# Shaping a nanobody against a Hyphomicrobiales permease protein

The target is a branched-chain amino acid transport system permease protein from Hyphomicrobiales, or possibly one domain of it. Its site combines helices bearing both hydrophobic and charged side chains with neighbouring loops.

Target sequence: MLPLEYDRSEDRDIIVRDRFDGFRREYLRTLVNPEVIEEHRQSALGQHSEKLERLLIYFRQRPLEQRYAVRAIEPFRRYQVVRLSGRRGVPPRLVDGAIYTSANDARHGLFLRCIRDLLET

The binder is a nanobody of 119 residues, with three binding loops, CDR1 to CDR3.

Starting sequence: EVQLVESGGGLVQAGGSLRLSCAASGFTSSFLLSGWYRQAPGKQRVVVASIFDNGFTLYANSVKGRFTISRDNAKNTVYLQMNSLKPEDTAVYYCARTQFRSRKYIRSWGQGTQVTVSS

In silico complex, binder last:
Amino acid sequence: MLPLEYDRSEDRDIIVRDRFDGFRREYLRTLVNPEVIEEHRQSALGQHSEKLERLLIYFRQRPLEQRYAVRAIEPFRRYQVVRLSGRRGVPPRLVDGAIYTSANDARHGLFLRCIRDLLET
Amino acid sequence: EVQLVESGGGLVQAGGSLRLSCAASGFTSSFLLSGWYRQAPGKQRVVVASIFDNGFTLYANSVKGRFTISRDNAKNTVYLQMNSLKPEDTAVYYCARTQFRSRKYIRSWGQGTQVTVSS
């Protein structure tokens, strides 16, 4: 028999949060199209369309363990995309071995990863 | 380096169909994103369809329901099936593929294939 301190309220909170986030993801998927992806490729840091900004805001607000980050190996010359662990003392991990030669290319690679994750349920 | 070669373009009457192919040679596994672009005379190159490495597809509104992007990883080829073609689909069609590998971010382009749709 499971201990009484196994509290099903935490499971309910997780399920409610996941369902609410599921509605957000479903809406955000309707904003994804080839034009938004190309817009980001052309101007990763510029002023963005409302669709692109809504996607970027969502990706920036994800819990740390669901985020990617750009890591400079050699500033201005070599960059990587890493996945954050969300845990103190646990280093980020490489998501692939790609080395980007500009920060904007790395930001676009990060964005493509976020979009790919968003499109997967 | 990856080399991309488009083929399958030509002259077709409105309402007709064409299938474009984009064959890749060199190191071609693990493409994250592949796409078809087109450039009409006097206009900027725009994306019309994209496919992710997990099979998810995206389409520009102007071609949704008429064009289908697909891939054959065994042949290292990405396709664009174009149905119900309209004169406004007339353009040079380009393939672009993005690869994330242990070495570099590589975005490769083909030389393009002409599609002409007559009324």

Residues are numbered sequentially along each chain, without an antibody numbering scheme. Every structure and every effect on binding is a computational prediction, not a measurement.

## Step 1. Position 107

Introducing R to E at position 107 keeps the binder's predicted affinity about the same. In CDR3, R107 forms a salt bridge with target E38 but lies against the like charge of target R41. Glutamate bridges to R41 instead, yet approaches target D105. Each charge apparently brings both attraction and repulsion, and the starting design stays.

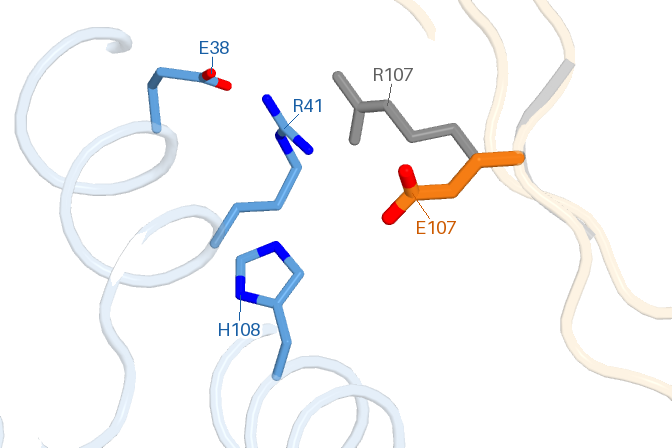
R to E at position 107, with the old side chain gray, the new one orange, and target E38, R41 and H108 blue. Only one of the repeated predictions is pictured each time, with dashes for its possible hydrogen bonds; some don't hold up in repeat predictions, and the text doesn't count them.

## Step 2. Position 105

Predicted binding with Y to V at position 105 worsens. This CDR3 tyrosine shares a backbone hydrogen bond with target I99 and rests against target Y100 and D105. Valine is probably too small to cover that surface, though the variant cannot be placed reliably. Tyrosine stays.

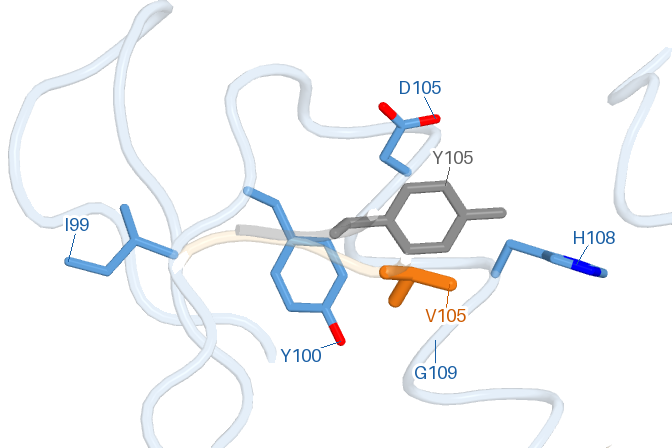
Y to V at position 105, near target I99, Y100 and D105.

## Step 3. Position 107

Modelled binding after R to Q at position 107 is on par with that of the starting design. Glutamine gives up the salt bridge to target E38 and only grazes target R41. Relief of repulsion may offset the lost attraction, and the mutation is not kept.

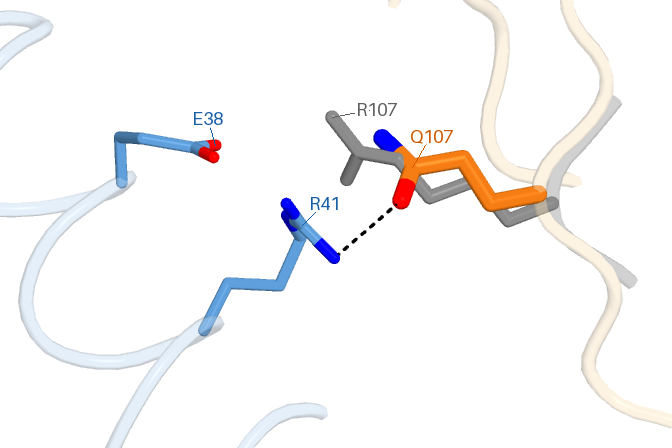
R to Q at position 107, beside target E38 and R41.

## Step 4. Position 58

The predicted affinity conferred by L to Y at position 58 falls far below that of the starting design. In CDR2, L58 fits against target V32, N33 and P34. The variant yields no dependable structure, but an aromatic ring may be too bulky here. Leucine remains.

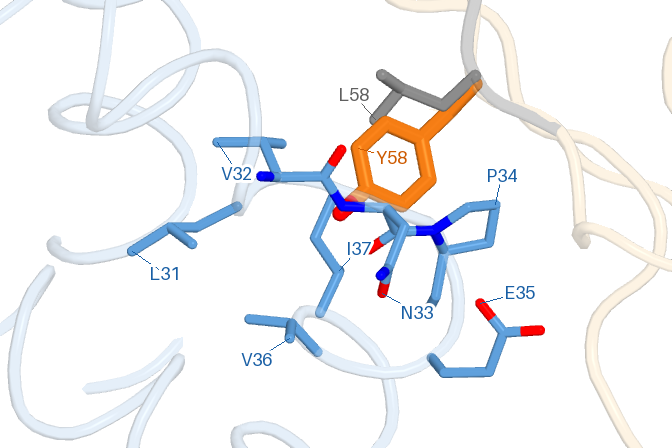
L to Y at position 58, overlaid on the earlier design's pose near target V32, N33 and P34.

## Step 5. Position 104

Per the model, K to L at position 104 probably enhances recognition of the target greatly, and this variant becomes the best design so far. The CDR3 lysine only brushes target A98 and I99, and leucine meets target I99 and T101 just as lightly. These contacts do not explain so large a gain, though removing a positive charge may contribute.

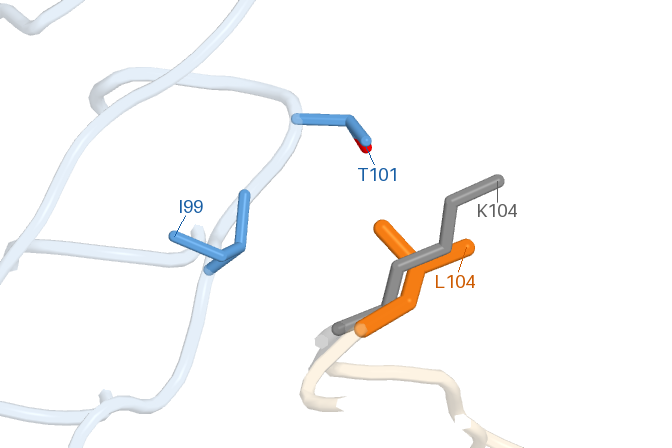
K to L at position 104, beside target I99 and T101.

## Step 6. Positions 54, 56 and 107

Introducing N to T at position 54, F to N at position 56 and R to L at position 107 raises predicted affinity, and all three carry forward. In CDR2, N54 hydrogen-bonds to target E120, whereas threonine lies against target R116 and E120. Binder N56 preserves phenylalanine's contact with target L119 and turns its packing against E120 into a hydrogen bond. Binder L107 loses the bridge to target E38 but leans on target R41 without repulsion. This step alone cannot divide the credit.

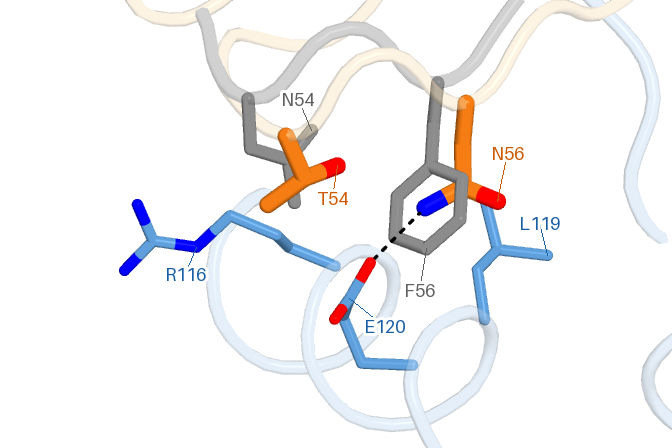
F to N at position 56 and N to T at position 54, with target R116, L119 and E120.

## Step 7. Position 98

Computed binding with T to E at position 98 improves, and the mutation is kept. Threonine at this CDR3 position makes no lasting contact, while the longer glutamate reaches target H108 with a hydrogen bond, a plausible source of the gain. The binder's framework residue V47 also picks up contact with target E35.

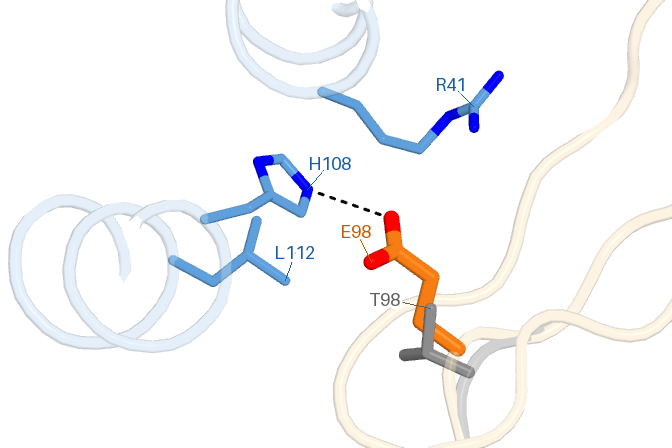
T to E at position 98, near target R41, H108 and L112.

## Step 8. Positions 52, 98 and 104

After F to L at position 52, E to S at position 98 and L to R at position 104, predicted binding is far worse than that of the best design so far. In CDR2, F52 nestles among target I37, L112, I115, R116 and L119, while leucine merely skims the last three. Serine loses the bond to target H108, and arginine loosens the contact that binder L104 now makes with target I99. Any of these could contribute, and none is kept.

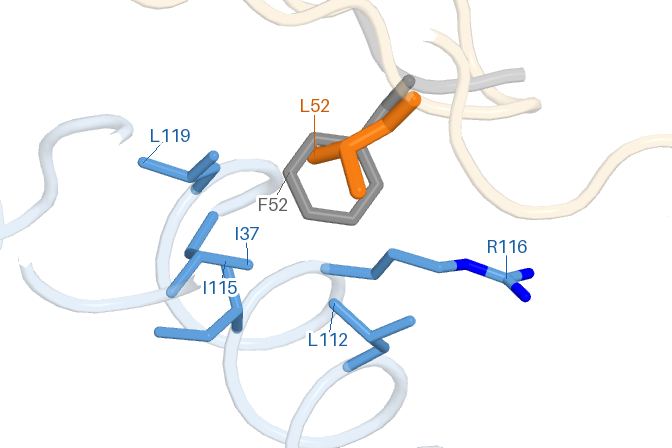
F to L at position 52, among target I37, L112, I115, R116 and L119.

## Step 9. Position 54

The expected affinity with T to N at position 54 trails that of the best design so far. Both residues touch target R116 and hydrogen-bond to target E120, but asparagine lacks threonine's packing against E120, and binder N56 loses its own bond to that glutamate. Threonine stays, and appears to help position its neighbour.

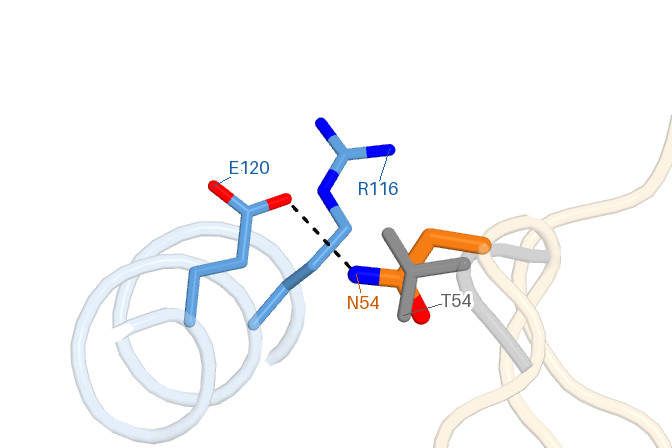
T to N at position 54, beside target R116 and E120.

## Step 10. Position 58

Per the model, L to W at position 58 probably impairs recognition severely. Leucine contacts target V32 and P34. Tryptophan adds target N33, I37 and L119, plus a hydrogen bond to the V32 backbone. However, binder L32 parts from target R116, and binder N56 loses its bond to target E120. The large ring may gain local contacts by disturbing the wider fit, so leucine stays.

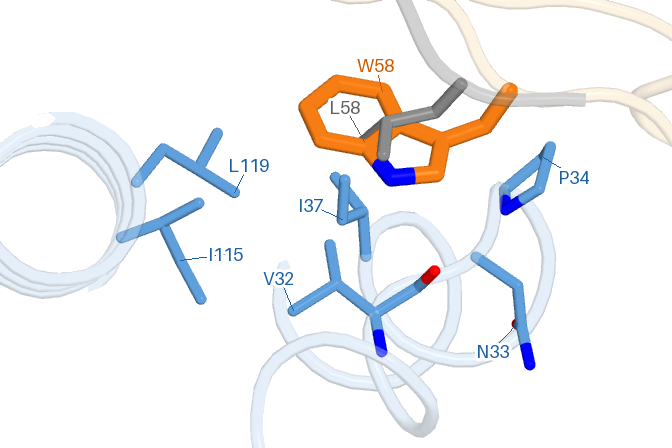
L to W at position 58, with target V32, N33, P34, I37 and L119.

## Step 11. Positions 58, 100 and 103

Introducing L to W at position 58, F to Y at position 100 and R to S at position 103 sharply lowers predicted affinity, and the set is dropped. In CDR3, F100 ordinarily rests on target A98 and Y100, and R103 pairs its backbone with target I99. The variant's contacts are too uncertain to read. Tryptophan alone could account for the loss, leaving the other two mutations unjudged.

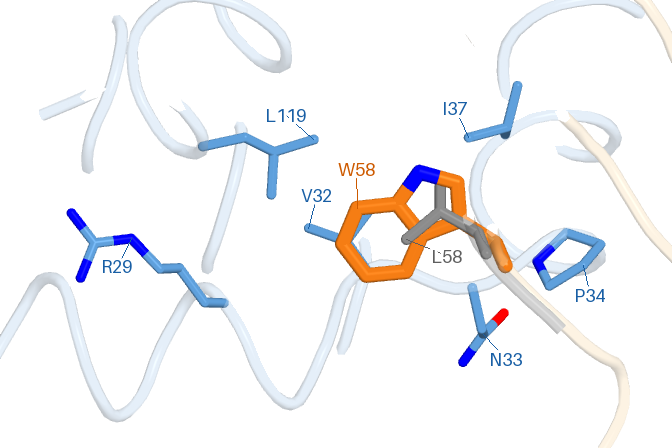
L to W at position 58, near target V32, P34 and I37.

## Step 12. Positions 32, 58 and 105

Modelled binding with L to I at position 32, L to W at position 58 and Y to I at position 105 worsens greatly. Before the change, L32 in CDR1 lies against target L112 and R116. No trustworthy arrangement emerges afterwards, and the variant is discarded. Earlier steps cast suspicion on positions 58 and 105, so little can be inferred about position 32.

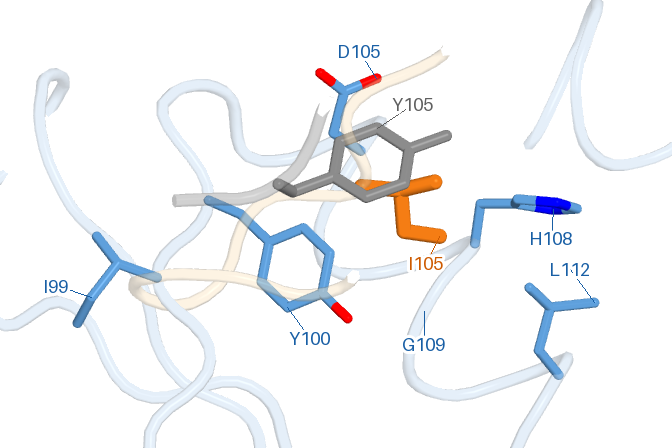
Y to I at position 105, overlaid on the earlier design's pose near target I99, Y100 and D105.

## Step 13. Positions 54, 100 and 107

After T to N at position 54, F to T at position 100 and L to N at position 107, computed binding is worse than that of the best design so far. Binder N54 repeats the losses at target E120 seen in step 9. Binder T100 trades aromatic packing for a backbone hydrogen bond with target A98, and binder N107 lets go of target R41. The bond to target H108 also disappears. The cost may be shared, and none carries forward.

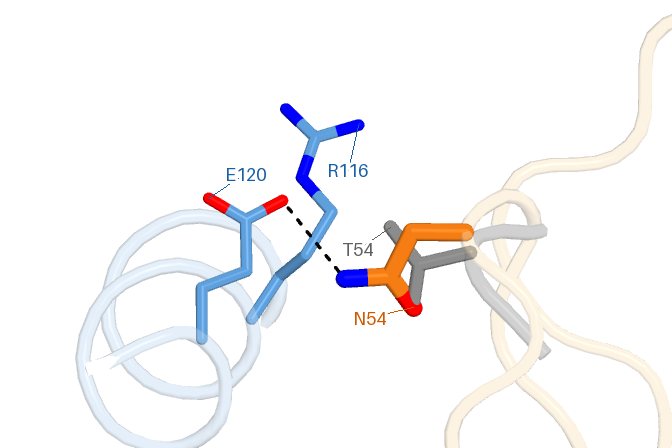
T to N at position 54, with target R116 and E120.

## Step 14. Positions 54, 56 and 100

The predicted affinity conferred by T to S at position 54, N to P at position 56 and F to R at position 100 trails that of the best design so far. Serine keeps a hydrogen bond to target E120, but proline cannot donate one and retains only its contact with target L119. Arginine leaves target Y100 and gains a salt bridge and a hydrogen bond with target D96, while the bond to target H108 is lost. The new polar contacts seem insufficient compensation, and the set is rejected.

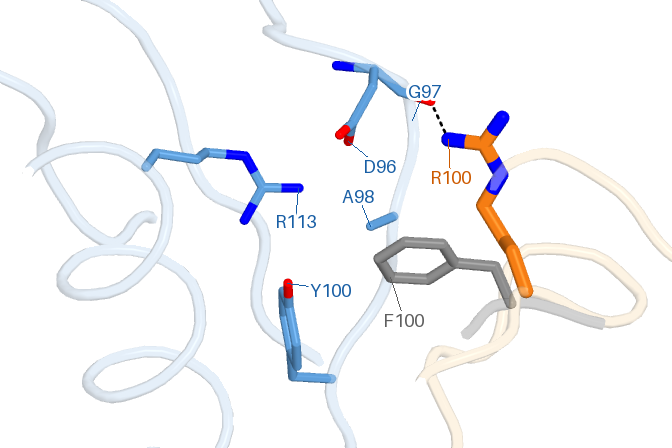
F to R at position 100, near target D96, A98 and Y100.

## Step 15. Position 104

Per the model, L to N at position 104 probably leaves recognition intact. Leucine sits against target I99, which asparagine scarcely reaches. Since a neutral polar residue serves about as well, the gain in step 5 likely owes more to removing lysine than to hydrophobic packing. Leucine is retained.

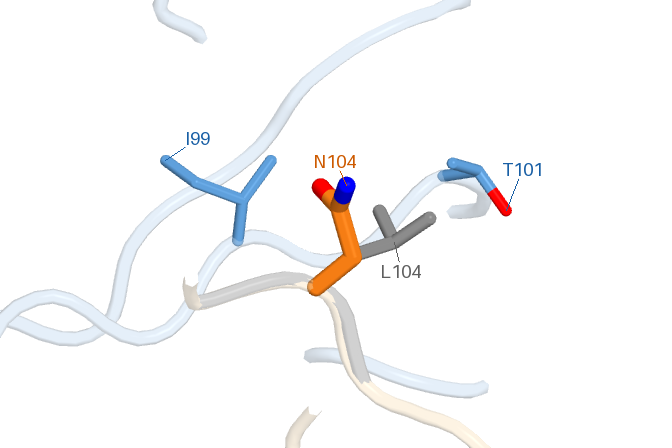
L to N at position 104, beside target I99 and T101.

## Step 16. Position 107

Introducing L to R at position 107 lowers expected affinity. Arginine restores the salt bridge to target E38, and binder E98 gains one with target R41, but a positive charge again presses against R41. Leucine stays, and may be favored because it packs there without repulsion.

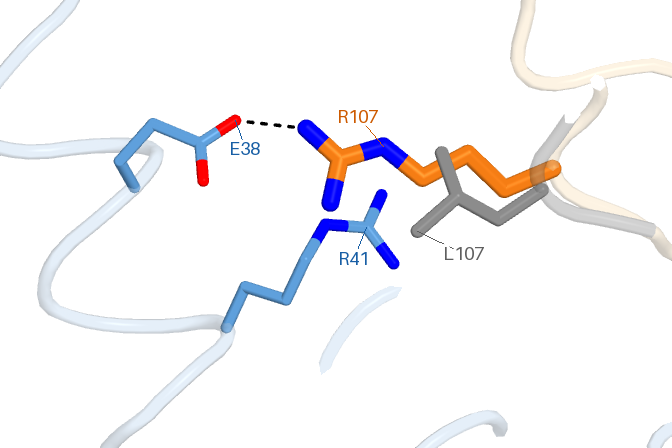
L to R at position 107, with target E38 and R41.

## Step 17. Positions 32, 54 and 107

Predicted binding with L to W at position 32, T to R at position 54 and L to E at position 107 worsens greatly. Tryptophan adds contact with target R113. Arginine forms a salt bridge with target E120 but approaches the like charge of target R116, and glutamate replaces packing on target R41 with a salt bridge. Bulk or repulsion may be responsible, but the contacts do not settle it. All three are dropped.

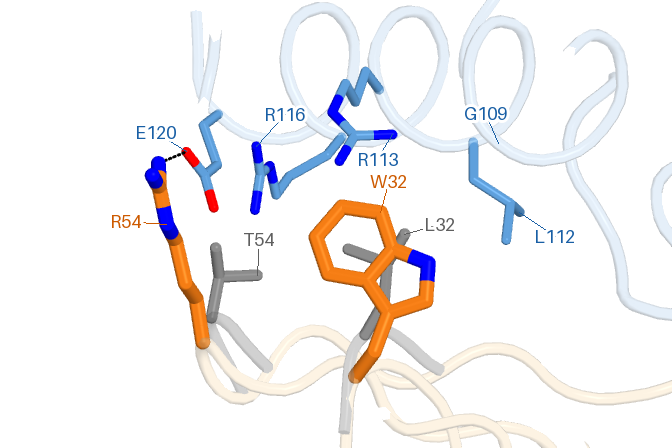
L to W at position 32 and T to R at position 54, with target L112, R113, R116 and E120.

## Step 18. Positions 59, 98 and 105

After Y to L at position 59, E to I at position 98 and Y to H at position 105, modelled binding is worse than that of the best design so far. Position 59 in CDR2 only grazes the target either way. Isoleucine exchanges the bond to target H108 for contact with target L112, and histidine holds none of tyrosine's contacts with target I99, Y100 and D105. The two CDR3 mutations are the likelier causes, and the variant is set aside.

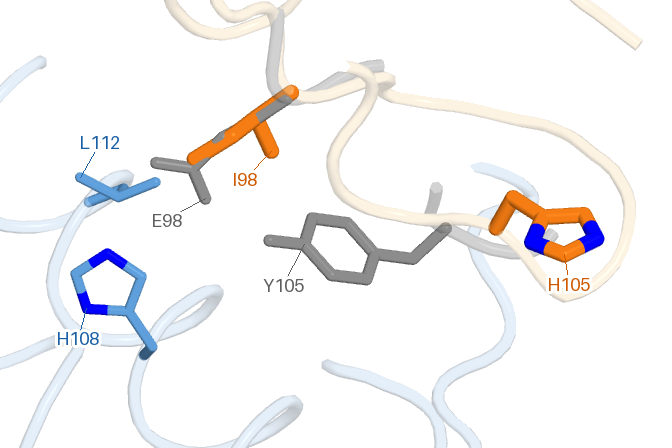
Y to H at position 105 and E to I at position 98, with the old binder overlaid on the new pose near target H108 and L112.

## Step 19. Positions 98, 100 and 102

The computed affinity with E to A at position 98, F to T at position 100 and S to N at position 102 trails that of the best design so far. Alanine cannot bond to target H108, and threonine touches target A98 but misses target Y100. Position 102 in CDR3 has no stable contact in either form, so the first two mutations probably matter more. None is kept.

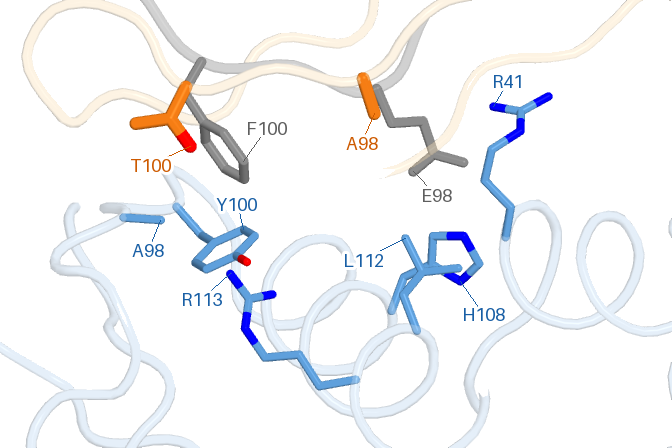
F to T at position 100 and E to A at position 98, with target A98, Y100 and H108.

## The resulting design

The best design overall is the variant from step 7, predicted to bind far better than the start and modelled with a confident interface. It carries N to T at position 54, F to N at position 56, T to E at position 98, K to L at position 104 and R to L at position 107.

Final sequence: EVQLVESGGGLVQAGGSLRLSCAASGFTSSFLLSGWYRQAPGKQRVVVASIFDTGNTLYANSVKGRFTISRDNAKNTVYLQMNSLKPEDTAVYYCAREQFRSRLYILSWGQGTQVTVSS

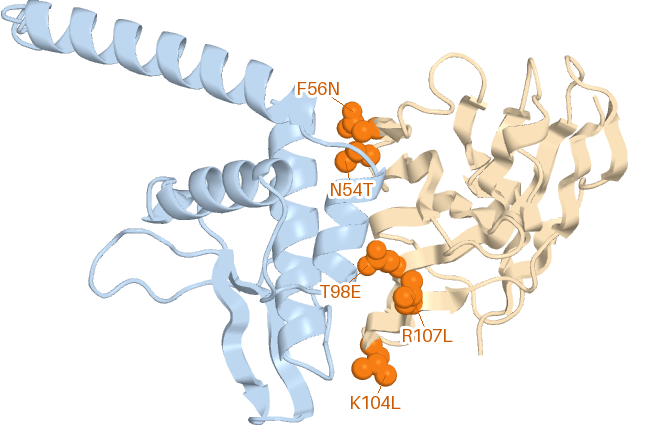
The whole final complex, with the target pale blue, the binder pale orange and side chains that differ from the start as orange spheres.

## What this target wants from a binder

In CDR2, the predictions favor threonine at position 54 against target R116 and E120, and a moderately sized leucine at position 58 against target V32 and P34. Binder F52 covers the hydrophobic patch around target I115, and binder N56 donates a hydrogen bond to target E120, though neither is tested alone. Further modelled support comes from binder L32 and L33 on target L112, binder D53 paired with target R116, and binder Y37 bonded to target E38.

In CDR3, the predictions favor glutamate at position 98 to reach target H108, an uncharged leucine or asparagine at 104, tyrosine at 105 along target I99, Y100 and D105, and leucine at 107 against target R41. Binder F100 and R103 line the same target loop as Y105, but are changed only alongside other mutations.

The predictions disfavor large aromatic rings at binder position 58, lysine at 104, a small side chain such as valine at 105, and arginine in place of leucine at 107. Extra contacts and salt bridges do not by themselves improve predicted binding, so each side chain is best judged by how the whole interface fits around it.